The target is a putative toxin-antitoxin system toxin component of the PIN family, from Burkholderiales.

Target sequence: MERSERGAAVVLDTNVVLDWLVFEDPAVRPLADALADGRLSWIATEAMLDELRHVLTRPGLERWSERCAQALESAAAAVRTVEMPACDRPIPVCRDASDQKFIELALACNAPWLLTRDKELLRLARAARAAGTTVCPPAGWRAAG

Starting minibinder: MSRRGREREIERRRERKVLRHILSHDIKALYQDIYDIIESGDTSGGALAKIRRNLAQIAENKREYAAAA

Folding the sequences together gives this model.
């Protein structure tokens, strides 16, 4: 049996992953469906997964504790872990250094999508679009694009 | 500035972003609990006490949110 083509690659910042796997924010429902259906393929580096694991185990999430435990399992099942590839192209510099890894991965992997609500990542949208990556909020994701 | 000092500041910035996100969702959930009580029509002392507890927690979460900004 031939292996199916992977869906379009998407990079998700950590807060979008929380909206998807913990908070079940209605704004991310189409994204969640696309990930479940294989229309999108979530890629992340080990560093991004370490950040997510740290967040999911922090104090202060008691209301969400069962969801956080489930989210660790769901993330492991859904993510395609990649190493950051070498990239010859100039990568836009995010003014917030803590966000740089997300734009870097998206461009280095030629991912069509980086989904984020973060203003500093969204400021890079024009430069990223010129390189083939759409940077937008999760609600802005479109199945055709 | 030391490399380790810069890395700690970057990590603290990530922590504040994540904390603000969590607090905003928790505030929304606390309001939703209040809305559900109002919608149910429950005027018992237990329901009123839960509304008061949730309003107090919302105020605390808003203070934490502002401190993390």

All structures and binding effects described here come from computer predictions, and none were measured.

## Round 1: E15R + A29L

Both mutations fell in the binder's first helix, where E15 only grazed the target's H54 and A29 rested against its R63. Predicted affinity decreased, so the starting sequence remained the working design.

R15 formed a hydrogen bond to H54, and L29 leaned on the target's W64 instead of R63. Elsewhere, the binder's H25 lost its hydrogen bond to the target's D19, and its H21 lost touch with F23. Those losses may have outweighed the gains.

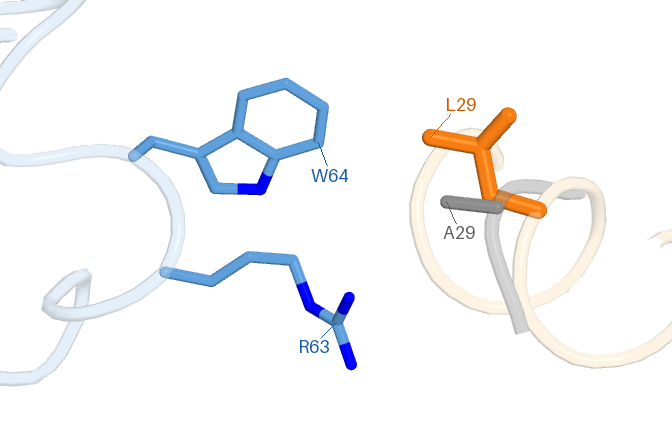
A29L beside the target's R63 and W64, with the old side chain in gray, the new one in orange and target residues in blue. Throughout, dashed lines are the polar contacts of just the one model drawn; the text follows the consensus of the predictions, so the two can differ.

## Round 2: K17Y + H25Y

In the same helix, the binder's K17 formed salt bridges with the target's D96, D99 and D118. Its H25 hydrogen-bonded to D19 and lay against F23 and D25 on the target. Predicted affinity decreased sharply.

The variant could not be placed reliably on the target. Removing a positive charge from a cluster of aspartates was plausibly costly, though the tyrosine at 25 may also have contributed.

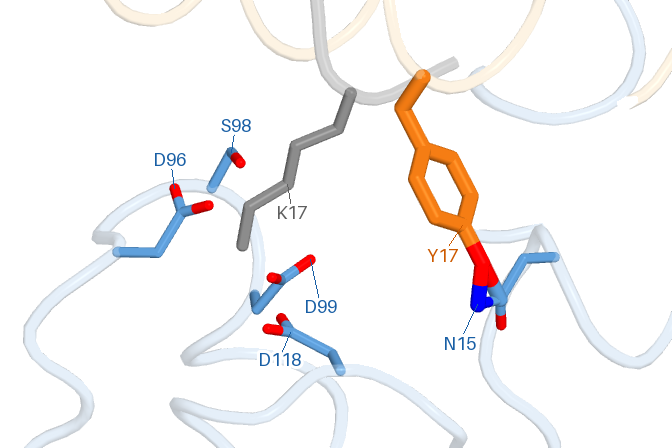
K17Y with the target's N15, D96, S98, D99 and D118.

## Round 3: K17H + A29L

This round swapped the aspartate-bound lysine for histidine and again enlarged the alanine beside the target's R63. The result was a large decrease in predicted affinity.

No trustworthy binding pose emerged. Histidine is shorter than lysine and mostly neutral, so, like tyrosine, it probably could not satisfy the acidic cluster. A29L had appeared in round 1 with a milder loss, which casts suspicion on K17H.

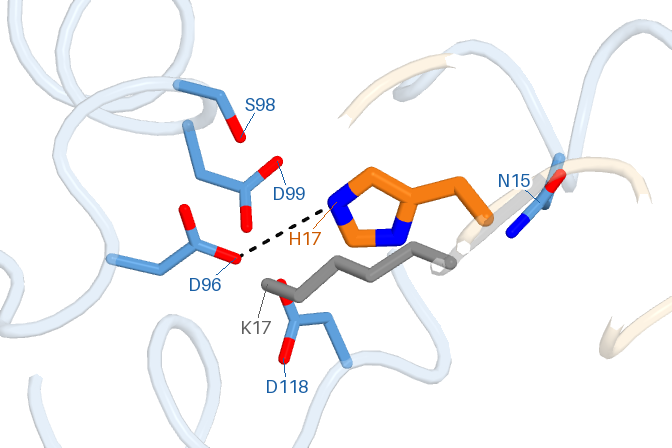
K17H with the target's N15, D96, S98, D99 and D118.

## Round 4: R14E + H25M

The binder's R14 made salt bridges with the target's E51 and D99, hydrogen-bonded to T14 and touched S98, while sitting near the positive K101. H25 still held the target's D19. With both replaced, predicted affinity decreased.

E14 put a negative charge next to E51 and D99, likely turning attraction into repulsion. M25 stayed against the target's F23 but had no hydrogen bond to D19.

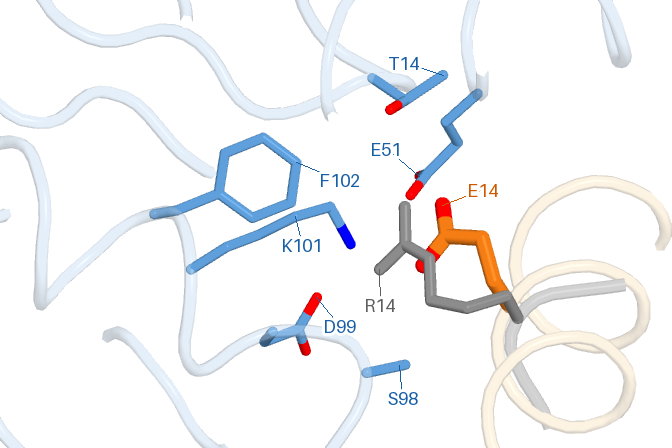
R14E among the target's T14, E51, S98, D99 and K101.

## Round 5: R14H + D33T

Here the arginine paired with the target's E51 and D99 changed along with the binder's D33, which formed a salt bridge with the target's R63 farther along the helix. This pair lowered predicted affinity.

H14 still touched E51 but made no salt bridge, and T33 had no lasting contact with the target. Losing charge pairs at both ends of the interface probably explains the decrease.

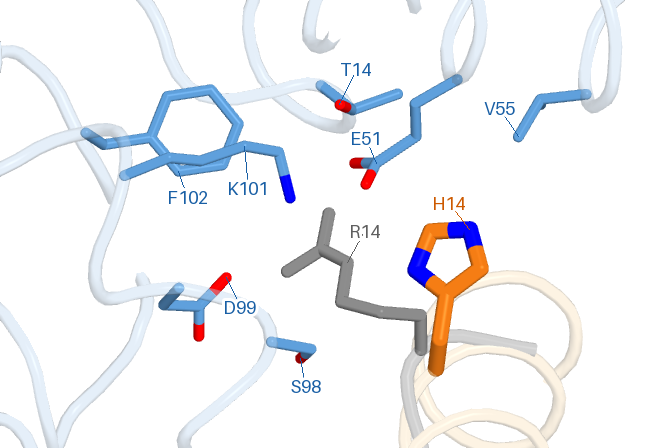
R14H with target residues including T14, E51, S98 and D99.

## Round 6: H25F + L30Y

The binder's H25 sat among the target's D19, F23 and D25, while its L30 just brushed R63. Predicted affinity fell steeply.

The prediction gave no dependable pose to inspect. Phenylalanine cannot hydrogen-bond to D19, and a bulky tyrosine at 30 may have been hard to accommodate, but the two effects could not be separated.

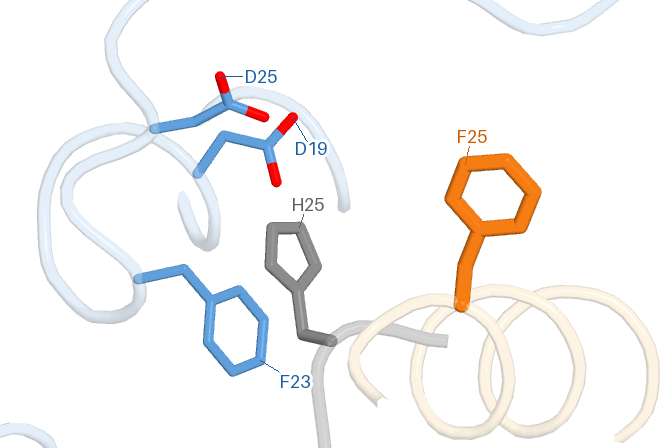
H25F near the target's D19, F23 and D25, with the variant overlaid on the working design's pose.

## Round 7: R14K + H25K

Lysine replaced both the arginine facing the target's E51 and D99 and the histidine bonded to its D19. Predicted affinity increased, and this variant became the working design.

K25 formed salt bridges with the target's D19 and D25 and lay along F23 and W64. Lysine seems well suited here, with a hydrocarbon stem for the aromatic rings and a charged tip for the acids, despite the target's R117 nearby. K14 kept the salt bridge to E51 but not to D99, and the binder's E15 gained one with the target's R58. K25 is the tempting explanation, but neither mutation was tried alone.

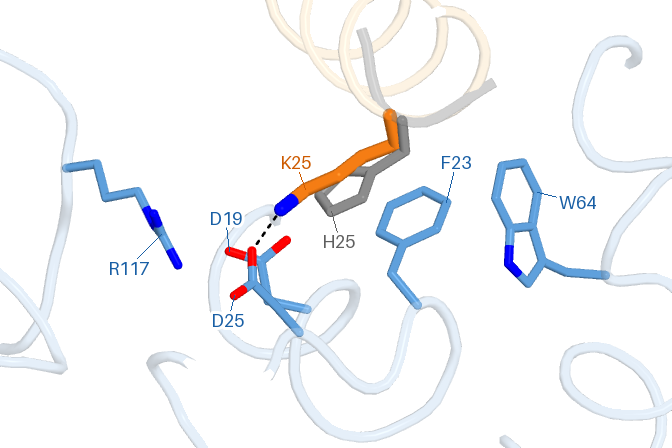
H25K with the target's D19, F23, D25, W64 and R117.

## Round 8: L19F + A29E

In the new working design, the binder's L19 leaned on the target's R58, and A29 still met R63. A decrease in predicted affinity followed.

F19 stayed against R58, while E29 touched the target's W64 and formed no salt bridge with R63. The binder's E15 and I22 both lost their contacts with R58, so the larger ring may have disturbed that patch.

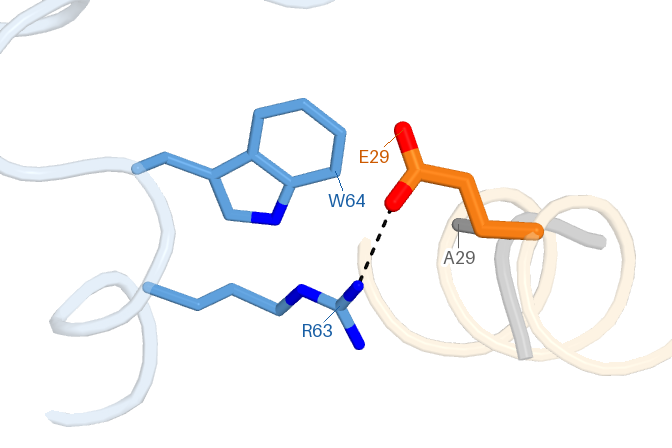
A29E beside the target's R63 and W64.

## Round 9: K25Y + D33I

These mutations replaced the binder's K25, paired with the target's D19 and D25, and its D33, paired with R63. Predicted affinity decreased by a wide margin.

Y25 hydrogen-bonded to the same aspartates and still touched F23 and W64, while I33 hardly reached R63. Neutral hydrogen bonds were probably a poor substitute for the lysine's charge, with the lost bridge to R63 possibly adding to the cost.

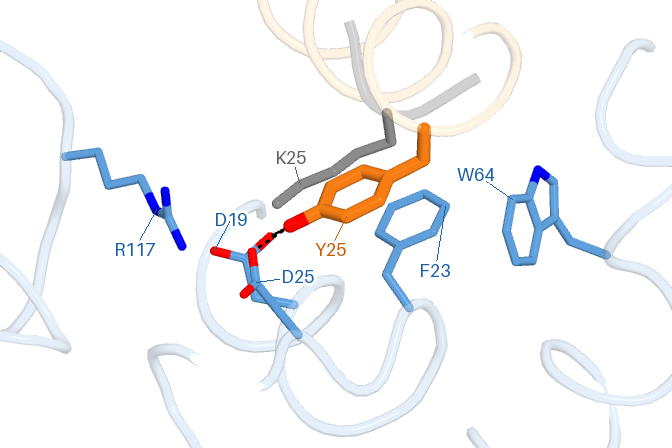
K25Y with the target's D19, F23, D25, W64 and R117.

## Round 10: V18W + A29Y

Large aromatics replaced two small binder residues: V18, against the target's V55, and A29, against its R63. Predicted affinity was essentially unchanged, and the working design was kept.

W18 spread across the target's E51, H54 and V55. Y29 touched F23 and W64 and hydrogen-bonded to the backbone of F23 and E24. Meanwhile, the binder's I10, I22 and K25 lost touch with A97, R58 and W64, respectively, which may have cancelled the benefit.

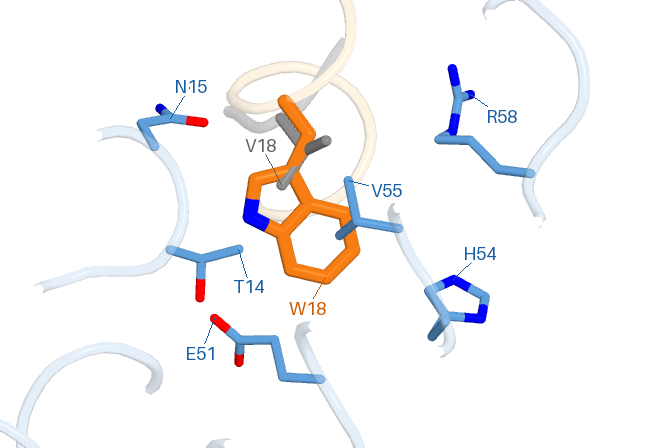
V18W with target residues including E51, H54 and V55.

## Round 11: V18L + I22L

Midway along the helix, the binder's V18 met the target's V55, and its I22 nestled against R58, G60 and L61. Changing both to leucine decreased predicted affinity.

L18 kept V55, while L22 touched F23 and L61 but no longer R58 or G60. The binder's H21 also lost its hydrogen bond to the backbone of the target's N15. Since both positions stayed hydrophobic, side-chain shape was the likely issue.

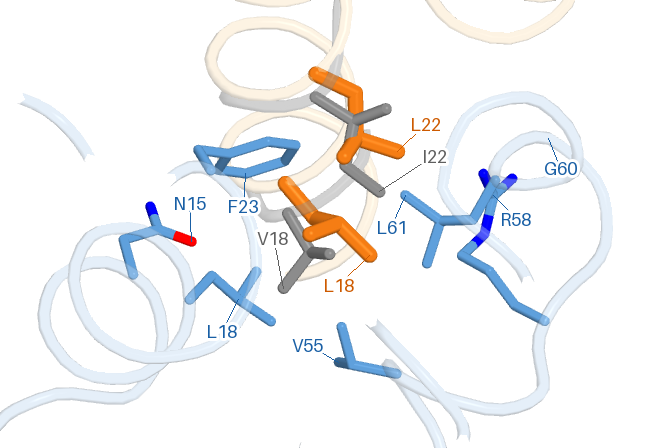
I22L + V18L with target residues including F23, V55, R58, G60 and L61.

## Round 12: K14N + A29Y

The binder's K14 held a salt bridge with the target's E51 and touched S98, and A29 lay against R63. Predicted affinity went down.

N14 offered E51 only a hydrogen bond, while Y29 reached the target's W64 and the backbone of F23. As with glutamate and histidine, the loss fits a preference for positive charge at 14, although each came with a second mutation.

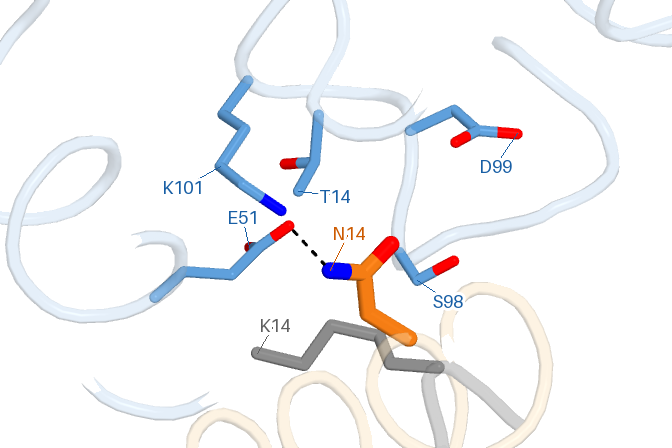
K14N among the target's T14, E51, S98, D99 and K101.

## Round 13: V18I + D26H

The binder's V18 rested on the target's V55, and its D26, two helical turns away, rested on W64. This combination increased predicted affinity and was carried forward as the working design.

I18 and H26 kept those same partners, so the contacts alone do not explain the gain. Isoleucine may fill the space by V55 better while keeping valine's branching, and histidine may suit a tryptophan ring better than aspartate does.

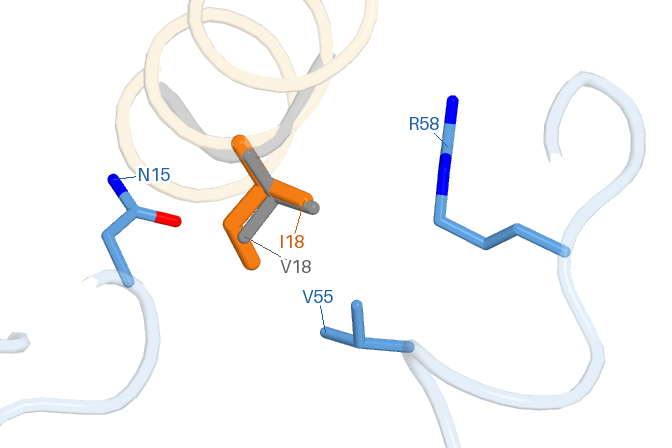
V18I with the target's N15, V55 and R58.

## Round 14: E39R + G46E

Neither the binder's E39, late in the first helix, nor its G46, in the second, made consistent contact with the target. Predicted affinity stayed about level, and the mutations were not kept.

The new side chains did not engage the target either, which probably explains why the added charges mattered so little.

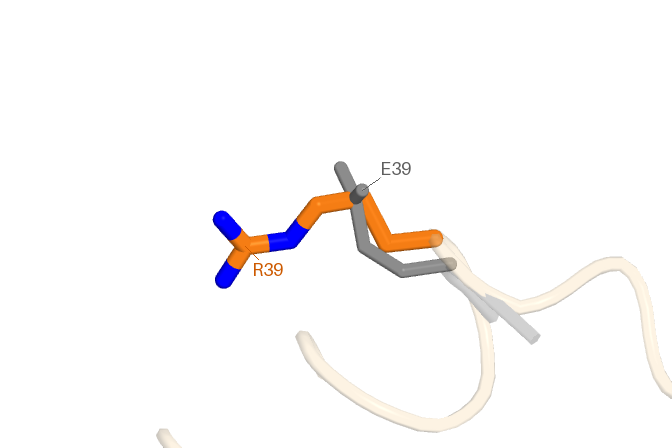
E39R, with no target residue close enough to be drawn.

## Round 15: K50T + A66E

K50 and A66 both sat in the binder's second helix, without a stable partner on the target. There was no appreciable change in predicted affinity, so the working design stood.

T50 and E66 also stayed clear of the target, suggesting that these positions have little direct role at the interface.

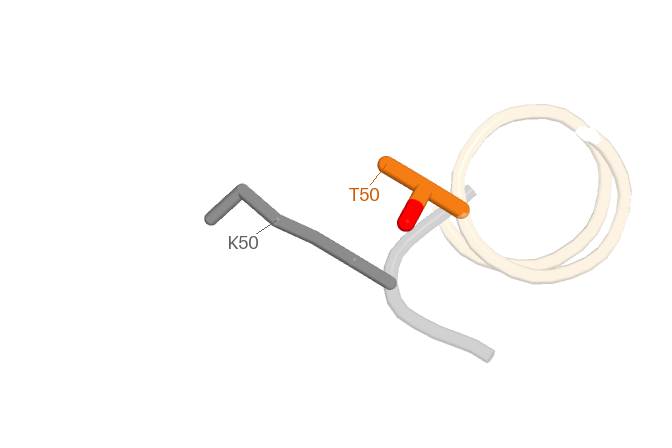
K50T, with no target residue near enough to show.

## Round 16: I10Y + A29P

Near opposite ends of the binding surface, the binder's I10 touched the target's A97 and S98, and its A29 touched R63. Predicted affinity decreased substantially.

Y10 kept the same partners, but P29 lost contact with the target, and the salt bridge from the binder's D33 to R63 disappeared. Proline lacks the backbone NH that a helix needs, making distortion a likely cause, though the tyrosine cannot be cleared.

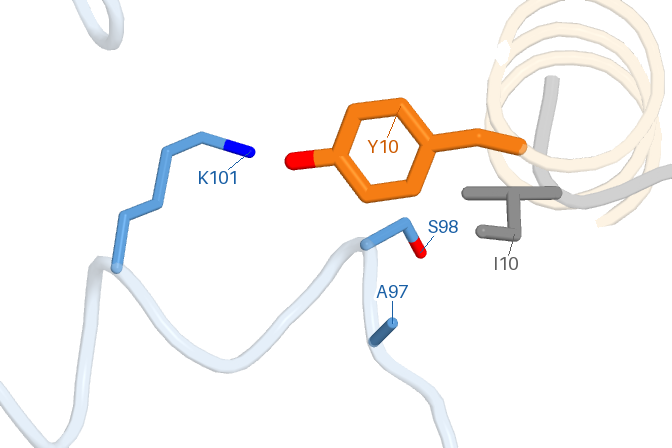
I10Y with the target's A97, S98 and K101.

## The final design

The best design was the one from round 13, carrying R14K + V18I + H25K + D26H. Its predicted affinity was far higher than that of the starting sequence, and its interface was modelled with confidence.

Final sequence: MSRRGREREIERRKERKILRHILSKHIKALYQDIYDIIESGDTSGGALAKIRRNLAQIAENKREYAAAA

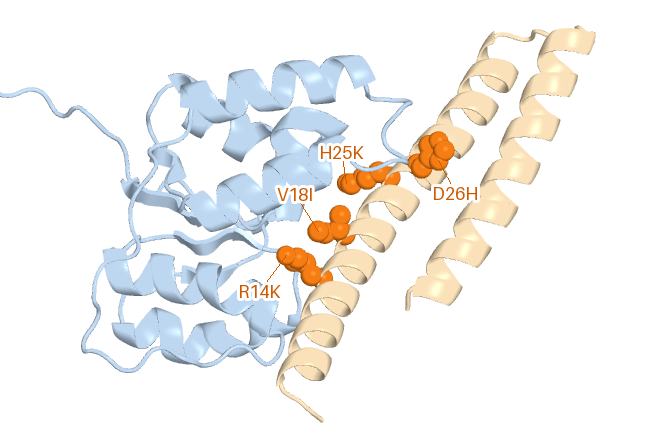
The whole final complex, with the target in pale blue, the binder in pale orange and side chains that differ from the start as orange spheres.

## What this target wants

The predictions favor a binder helix that presents positive charges to the target's acidic patches: K14 to E51, K17 to D96, D99 and D118, and K25 to D19 and D25. Complementing these, the binder's acidic E15 and D33 pair with the target's R58 and R63.

Around the charges, the models favor isoleucines at binder positions 10, 18 and 22, against the target's A97 and S98, V55 and L61, respectively. The binder's H21 hydrogen-bonds to D19, and its H26 lies against W64. At position 29, no replacement for alanine was part of an improvement.

Because mutations came in pairs, lessons about single positions remain inferences. Still, the predictions argue against removing the positive charge at 14, 17 or 25, giving up the acid at 33, or putting proline in the binding helix. Extra bulk brought no predicted gain, even when it added contacts.